# Nanobody swaps against an anti-sigma factor antagonist

The starting design is a 112-residue nanobody (VHH) that cannot be placed on its target with confidence. That target is an anti-sigma factor antagonist from the PVC group of bacteria, possibly one domain of the full protein. Every structure and binding effect here is inferred by computation, not observed.

Target sequence: MKIEVRNESGVAIIKPDGRMDFNALSEFTGALNRSIQEGANKILIDFSSLEYMSSAGIRALMEGMKRLEPRHGVMAFCDLHPQIKELFEVVQLNKIFPIYSSEFEALDALMS

Starting nanobody: EVQLVESGGGLVQAGGSLRLSCVASGITLENNIVAWYRQPPGNERDWVATILGDIAFYADSVKGRFTVSRDNAKNTLYLQMNSLEPEDTATYYCWDYDYNIWGQGTLVTVSS

Modelled complex:
Amino acid sequence: MKIEVRNESGVAIIKPDGRMDFNALSEFTGALNRSIQEGANKILIDFSSLEYMSSAGIRALMEGMKRLEPRHGVMAFCDLHPQIKELFEVVQLNKIFPIYSSEFEALDALMS
Amino acid sequence: EVQLVESGGGLVQAGGSLRLSCVASGITLENNIVAWYRQPPGNERDWVATILGDIAFYADSVKGRFTVSRDNAKNTLYLQMNSLEPEDTATYYCWDYDYNIWGQGTLVTVSS
């Protein structure tokens, strides 16, 4: 799995490419943790190229959110594939995280 | 070799109760997203309830009547079904998200 990290107008954008299975999870959590440690308060995770995410991946997202809460940070998502969208609904993450249909829409909302 | 085996289905009158079990082997359920689905006769498979760690989620149609739980020592998922209605008639399946495996199903028939 490849992970692209960039910054756009104060938003840290993390884009995993491939499958977030057991072996790839440490790469993703490492990128997420590093952005938070470097002071990112607005994190957008672009799921447009994500094919699969394990239960451990869901836990890592919730842990990252907990680390952002004390400094009023935001974790948001965009471009969920149907299978990932269903997963978010089953665990009610769609009720706690902002979810956008595109990276453009997400950035527009986060920069307002 | 990973297996999920459901049991506890049967015929029950409306207003009655049943408890379904899903015993897992080859995997540990404790940290996985594990769910109950049901397939009414002639219809598509519908989500019923999910458990992740100590957190449970329910479809609106079963909230307040159904309770999902897990016994980690027995590696078993449960579905307690109370106040059963004829519309609850279905084959109930246990599903593990990470392995994408289903049990064989257990039939629940609710008579009026």

Numbering runs sequentially along each chain, without an antibody scheme. Each round makes one swap in the binder and is judged against the running best.

## Round 1: Asn31Thr

What Asn31Thr does, by prediction, is leave binding about as it was. The threonine, in CDR1, only grazes the target's Ser55 and Arg59, which seems too little to matter. The starting design stays.

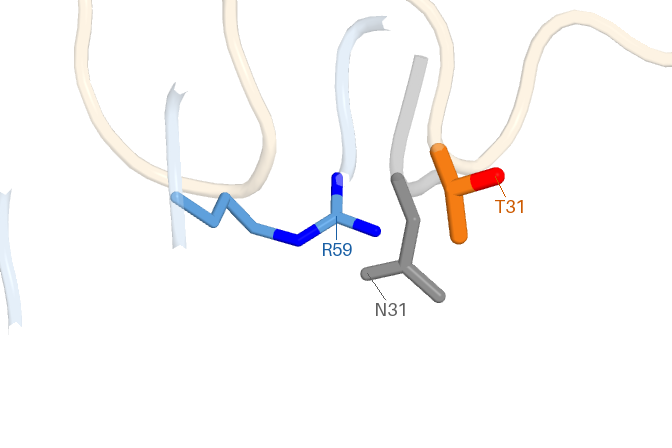
Asn31Thr beside the target's Arg59, with the old side chain gray, the new one orange and target residues blue. Only one of the repeated predictions is pictured each time, with dashes for its possible hydrogen bonds; the description keeps to bonds found in a majority of the models.

## Round 2: Ile33Asp

For Ile33Asp, the computed call is worse. This puts a charge in place of a hydrophobic CDR1 side chain, but neither version settles into a reliable pose, so contacts cannot explain the drop. The isoleucine stays.

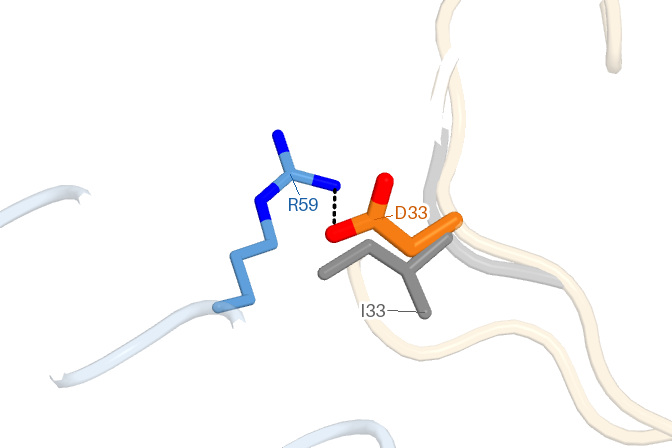
Ile33Asp with the target's Arg59, the old binder laid onto the new pose.

## Round 3: Asn31Gly

Asn31Gly appears beneficial to predicted binding. The binder now has a defined position, with the Gly31 backbone hydrogen-bonded to the target's Arg59. Glycine's flexibility may help CDR1 make that approach, though the bond itself needs no particular side chain. This becomes the running best.

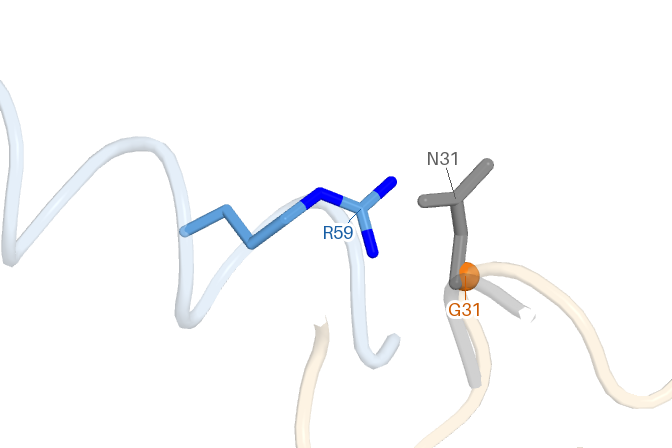
Asn31Gly next to the target's Arg59.

## Round 4: Ile33Leu

If Ile33Leu is introduced, the predicted verdict is improvement. Isoleucine lies against the target's Ser55, Ile58 and Val91 and makes a backbone hydrogen bond to Ser55; leucine keeps only the Val91 contact in this model.

Elsewhere, binder Tyr58 gains a backbone hydrogen bond to target Gln92. Binder Thr50 loses its packing against target Val90, and binder Asp98 its hydrogen bond to target Tyr52. Leucine's different branching may let the binder seat better, but the contacts alone do not explain the gain. The swap is carried forward.

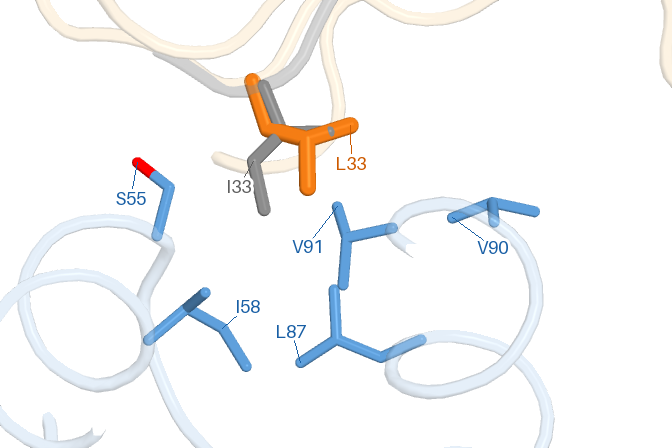
Ile33Leu among the target's Ser55, Ile58, Leu87, Val90 and Val91.

## Round 5: Tyr97His

Introduce Tyr97His and the prediction is an improvement in binding. The CDR3 tyrosine spreads over the target's Tyr52, Met53, Ser54 and Leu87 and hydrogen-bonds to the Met53 backbone. Histidine keeps that bond and still rests against Ser54 and Leu87. A smaller polar ring may reach the same backbone with less crowding. The running best is now Asn31Gly/Ile33Leu/Tyr97His.

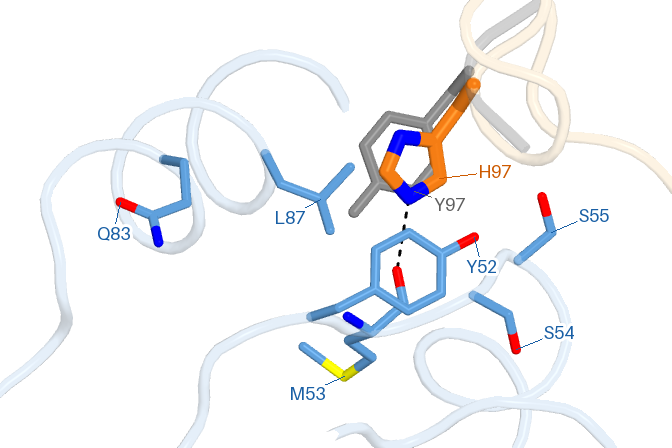
Tyr97His with the target's Tyr52, Met53, Ser54 and Leu87.

## Round 6: Phe57Ile

Phe57Ile, compared with the running best, is predicted to reduce affinity sharply. Both side chains, in CDR2, meet the target's Val91 and Gln92. However, binder Tyr58 loses its backbone bond to Gln92, and binder Asp60 its salt bridge with target Lys95. The flat ring may hold this stretch in place in a way isoleucine cannot. Phe57 stays.

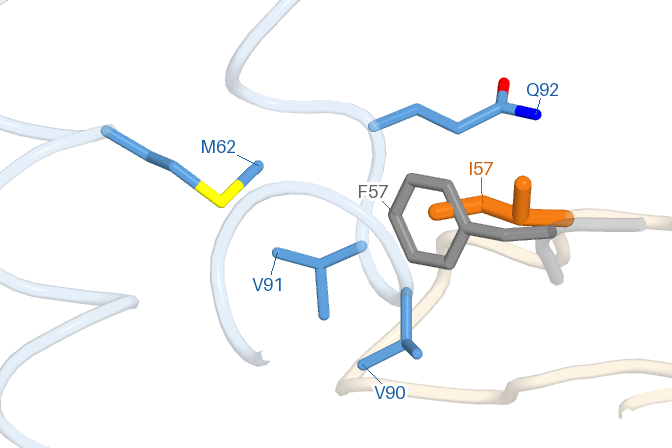
Phe57Ile near the target's Met62, Val90, Val91 and Gln92.

## Round 7: Leu33Ser

What Leu33Ser does is greatly reduce predicted binding. In the running best, Leu33 touches the target's Val91 and here also shows a backbone hydrogen bond to Ser55. With serine, the pose becomes uncertain. Together with the aspartate in round 2, this suggests that the position needs hydrophobic bulk. Leucine is retained.

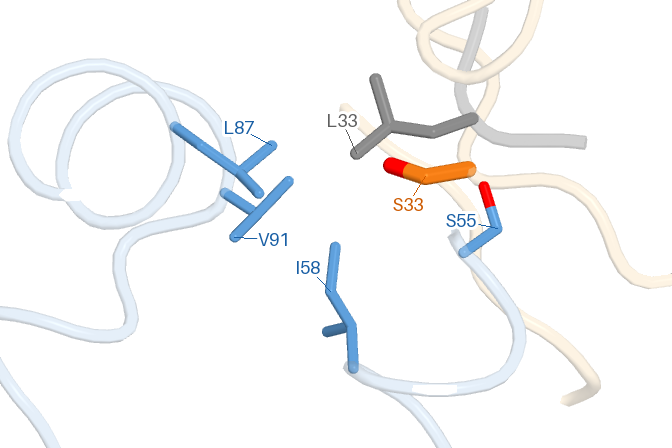
Leu33Ser with the target's Ser55, Ile58, Leu87 and Val91.

## Round 8: Gly53Asp

For Gly53Asp, the computed call is no real difference. The CDR2 glycine has no lasting contact, whereas aspartate forms a salt bridge with the target's Arg59. Meanwhile binder Leu52 stops leaning on that arginine, so the gain and loss may cancel. The swap is not adopted.

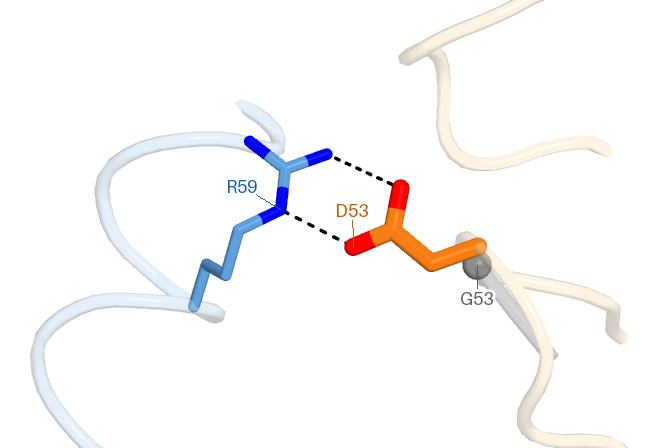
Gly53Asp beside the target's Arg59.

## Round 9: Leu52Glu

Leu52Glu appears strongly detrimental to predicted binding. The CDR2 leucine sits against the target's Ile58 and Arg59; with glutamate, the binder can no longer be placed reliably. Although a positive charge is close by, the site probably needs nonpolar cover for Ile58 and the arginine's stem. Leu52 stays.

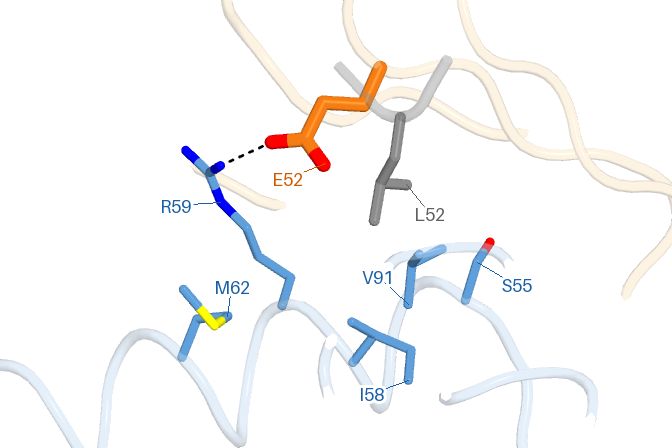
Leu52Glu among the target's Ser55, Ile58, Arg59, Met62 and Val91.

## Round 10: Ile55Tyr

If Ile55Tyr is introduced, the predicted verdict is little change. The binder's Ile55, in CDR2, makes no consistent contact, while the longer tyrosine reaches the target's Met62. That extra touch is probably too peripheral to help, and the running best stands.

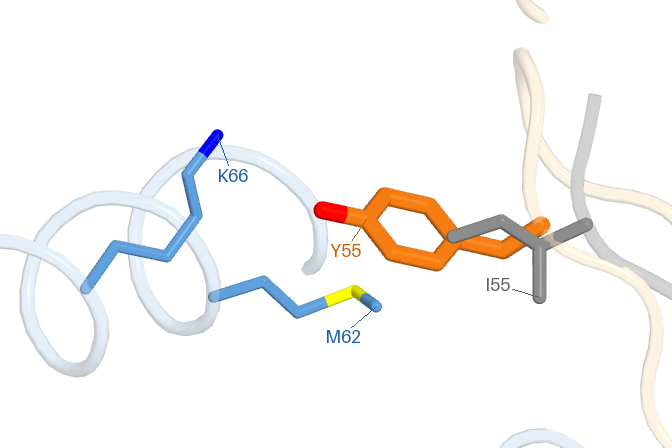
Ile55Tyr near the target's Met62 and Lys66.

## Round 11: Gly31Asn

Introduce Gly31Asn and the prediction is no clear shift in binding. The original asparagine makes the same backbone hydrogen bond to the target's Arg59 as glycine. Whatever glycine contributed in round 3 seems dispensable with binder Leu33 and His97 in place. Gly31 nevertheless remains.

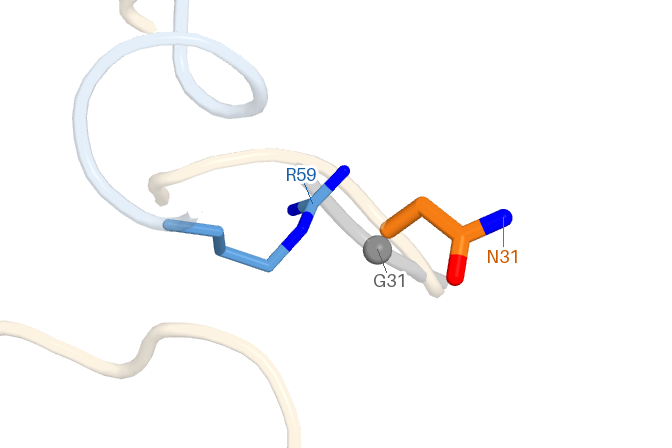
Gly31Asn beside the target's Arg59.

## Round 12: Tyr58Leu

Tyr58Leu, compared with the running best, is predicted to roughly preserve affinity. This CDR2 position hydrogen-bonds to the target's Gln92 through its own backbone, and leucine does so too. The ring seems to add little, and the swap is not taken up.

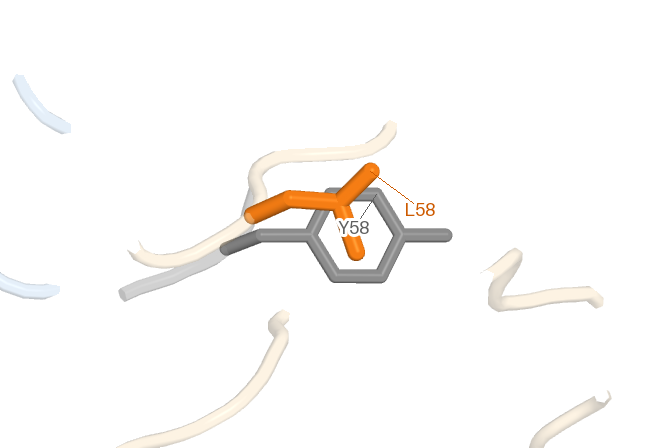
Tyr58Leu, with no target residue close enough to be drawn.

## Round 13: His97Val

What His97Val does is cut predicted binding severely. Valine's side chain cannot reproduce histidine's hydrogen bond to the target's Met53 backbone. It also gives up the snug fit against target Ser54 and Leu87, merely brushing Tyr52 and Leu87.

Around target Ser55, binder Gly31 gains a backbone bond and Leu33 trades its backbone bond for packing. The salt bridge from binder Asp60 to target Lys95 also goes, suggesting that position 97 helps seat the whole interface. His97 stays.

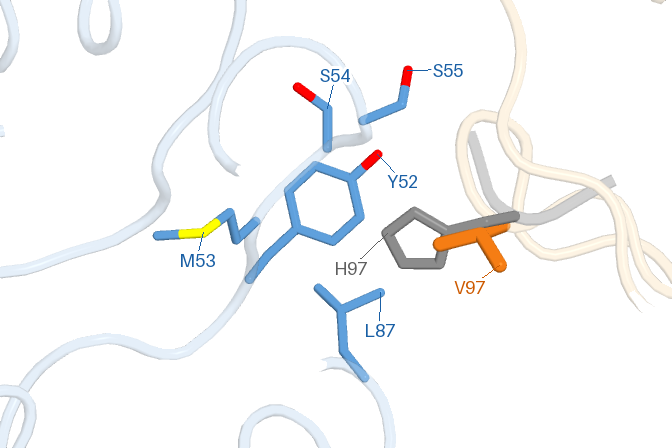
His97Val with the target's Tyr52, Met53, Ser54, Ser55 and Leu87.

## Round 14: Leu52Tyr

For Leu52Tyr, the computed call is worse. Tyrosine keeps leucine's contact with the target's Ile58 but leaves Arg59 for Ser55, touching it and hydrogen-bonding to its backbone. Binder Leu33 and His97 also come to rest on Ser55.

In exchange, binder Gly31 and Leu33 lose their backbone bonds to target Arg59 and Ser55 respectively, and His97 leaves target Ser54. The larger ring probably nudges the neighbouring loops out of position. Leucine is kept.

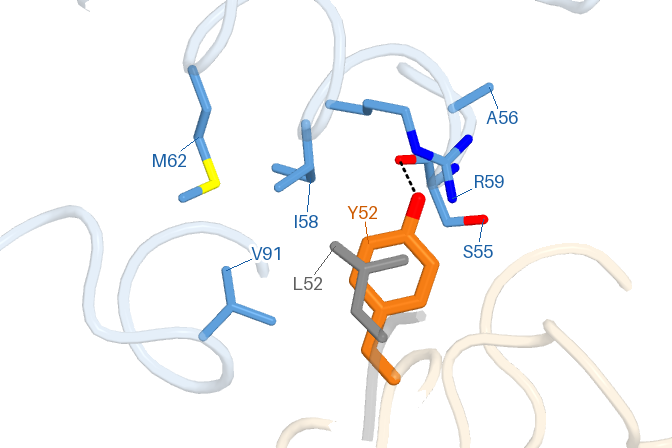
Leu52Tyr among the target's Ser55, Ile58, Arg59, Met62 and Val91.

## Round 15: Tyr58Glu

Tyr58Glu appears inconsequential for predicted binding. The backbone hydrogen bond to the target's Gln92 survives again. Since aromatic, aliphatic and acidic residues fare alike, this side chain probably has little part in the interface. The running best is unchanged.

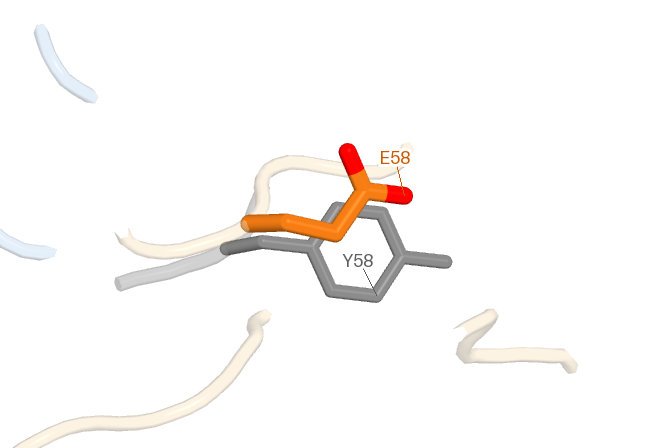
Tyr58Glu, with no target residue near enough to be shown.

## Round 16: Phe57Arg

If Phe57Arg is introduced, the predicted verdict is impairment. Arginine keeps phenylalanine's contacts with the target's Val91 and Gln92 and adds a hydrogen bond to the Val91 backbone, while binder Ile55 reaches target Met62. These additions do not account for a decline; a flexible, charged chain may simply suit this partly hydrophobic surface less well. Phe57 is retained.

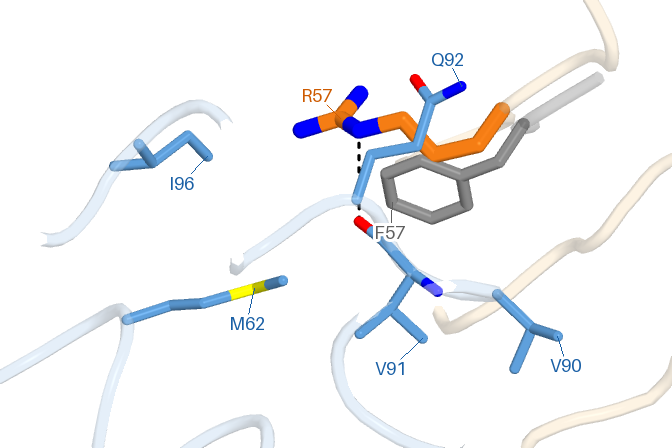
Phe57Arg near the target's Met62, Val90, Val91, Gln92 and Ile96.

## Round 17: Phe57Val

Introduce Phe57Val and the prediction is a steep decline in binding. Valine still touches the target's Val91 and Gln92, and binder Ile55 picks up target Met62. But binder Asp60 loses its salt bridge with target Lys95, as it does with isoleucine at 57. Short, branched side chains seem unable to stand in for the ring, so phenylalanine stays.

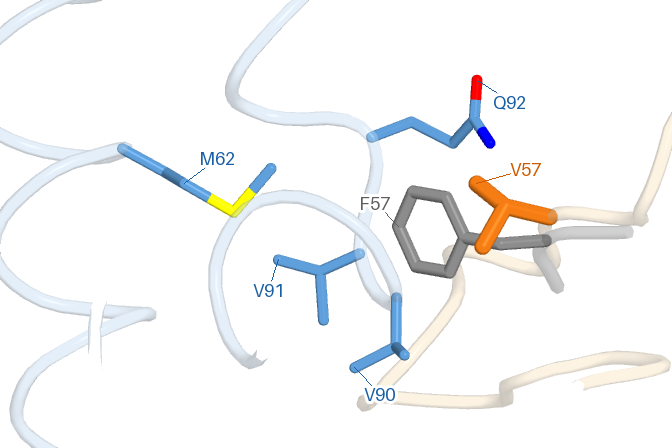
Phe57Val near the target's Met62, Val90, Val91 and Gln92.

## Round 18: Asp98Met

Asp98Met, compared with the running best, is predicted to reduce affinity greatly. The CDR3 aspartate nestles against the target's Ser54 and Ser55, hydrogen-bonding to both the backbone and side chain of Ser55. Methionine has no comparable acceptor group, which is probably why the pose becomes unreliable. Asp98 stays.

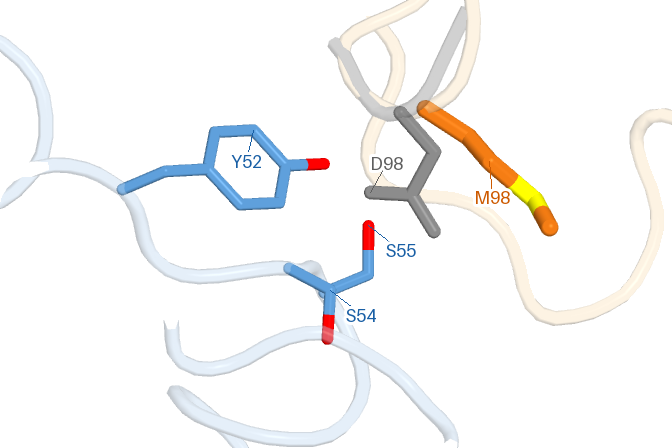
Asp98Met with the target's Tyr52, Ser54 and Ser55, the variant laid onto the earlier design's pose.

## The final design

The overall best is Asn31Gly/Ile33Leu/Tyr97His. It is predicted to bind far better than the start, and confidence in its modelled interface is moderate.

Final nanobody: EVQLVESGGGLVQAGGSLRLSCVASGITLEGNLVAWYRQPPGNERDWVATILGDIAFYADSVKGRFTVSRDNAKNTLYLQMNSLEPEDTATYYCWDHDYNIWGQGTLVTVSS

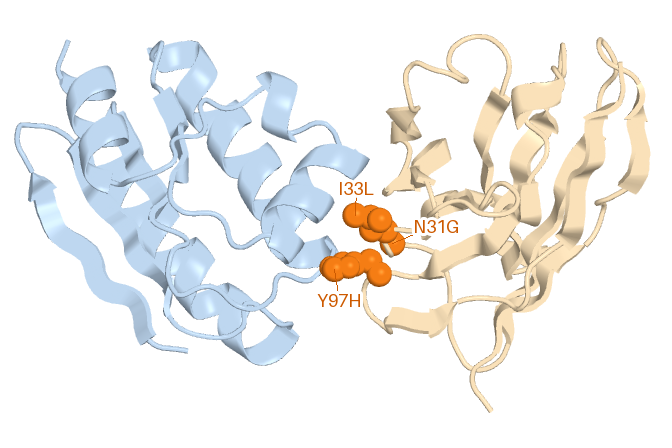
The whole final complex, with the target pale blue, the binder pale orange and the side chains that differ from the start as orange spheres.

## What this target wants from a binder

Where the target's Met53–Ser54 loop enters a helix at Ser55, the predictions favor compact hydrogen-bonding side chains. Binder His97 bonds to the Met53 backbone and does better than tyrosine, while Asp98 holds Ser55.

Across the target's Ile58 and Val91, they favor hydrophobic residues of the right shape: leucine at binder positions 33 and 52, and phenylalanine at 57. In the final model, binder Trp47 and Thr50 also engage target Val90, and Asp60 pairs with target Lys95, though none of these is swapped.

Binder positions 31 and 58 bond through their backbones and look tolerant in the final design. Added contacts from 53 and 55 bring no predicted gain.

The predictions argue against serine or aspartate at binder position 33, glutamate or tyrosine at 52, branched aliphatic residues or arginine at 57, valine at 97 and methionine at 98. They favor preserving the fit at these positions over adding a hydrogen bond or salt bridge.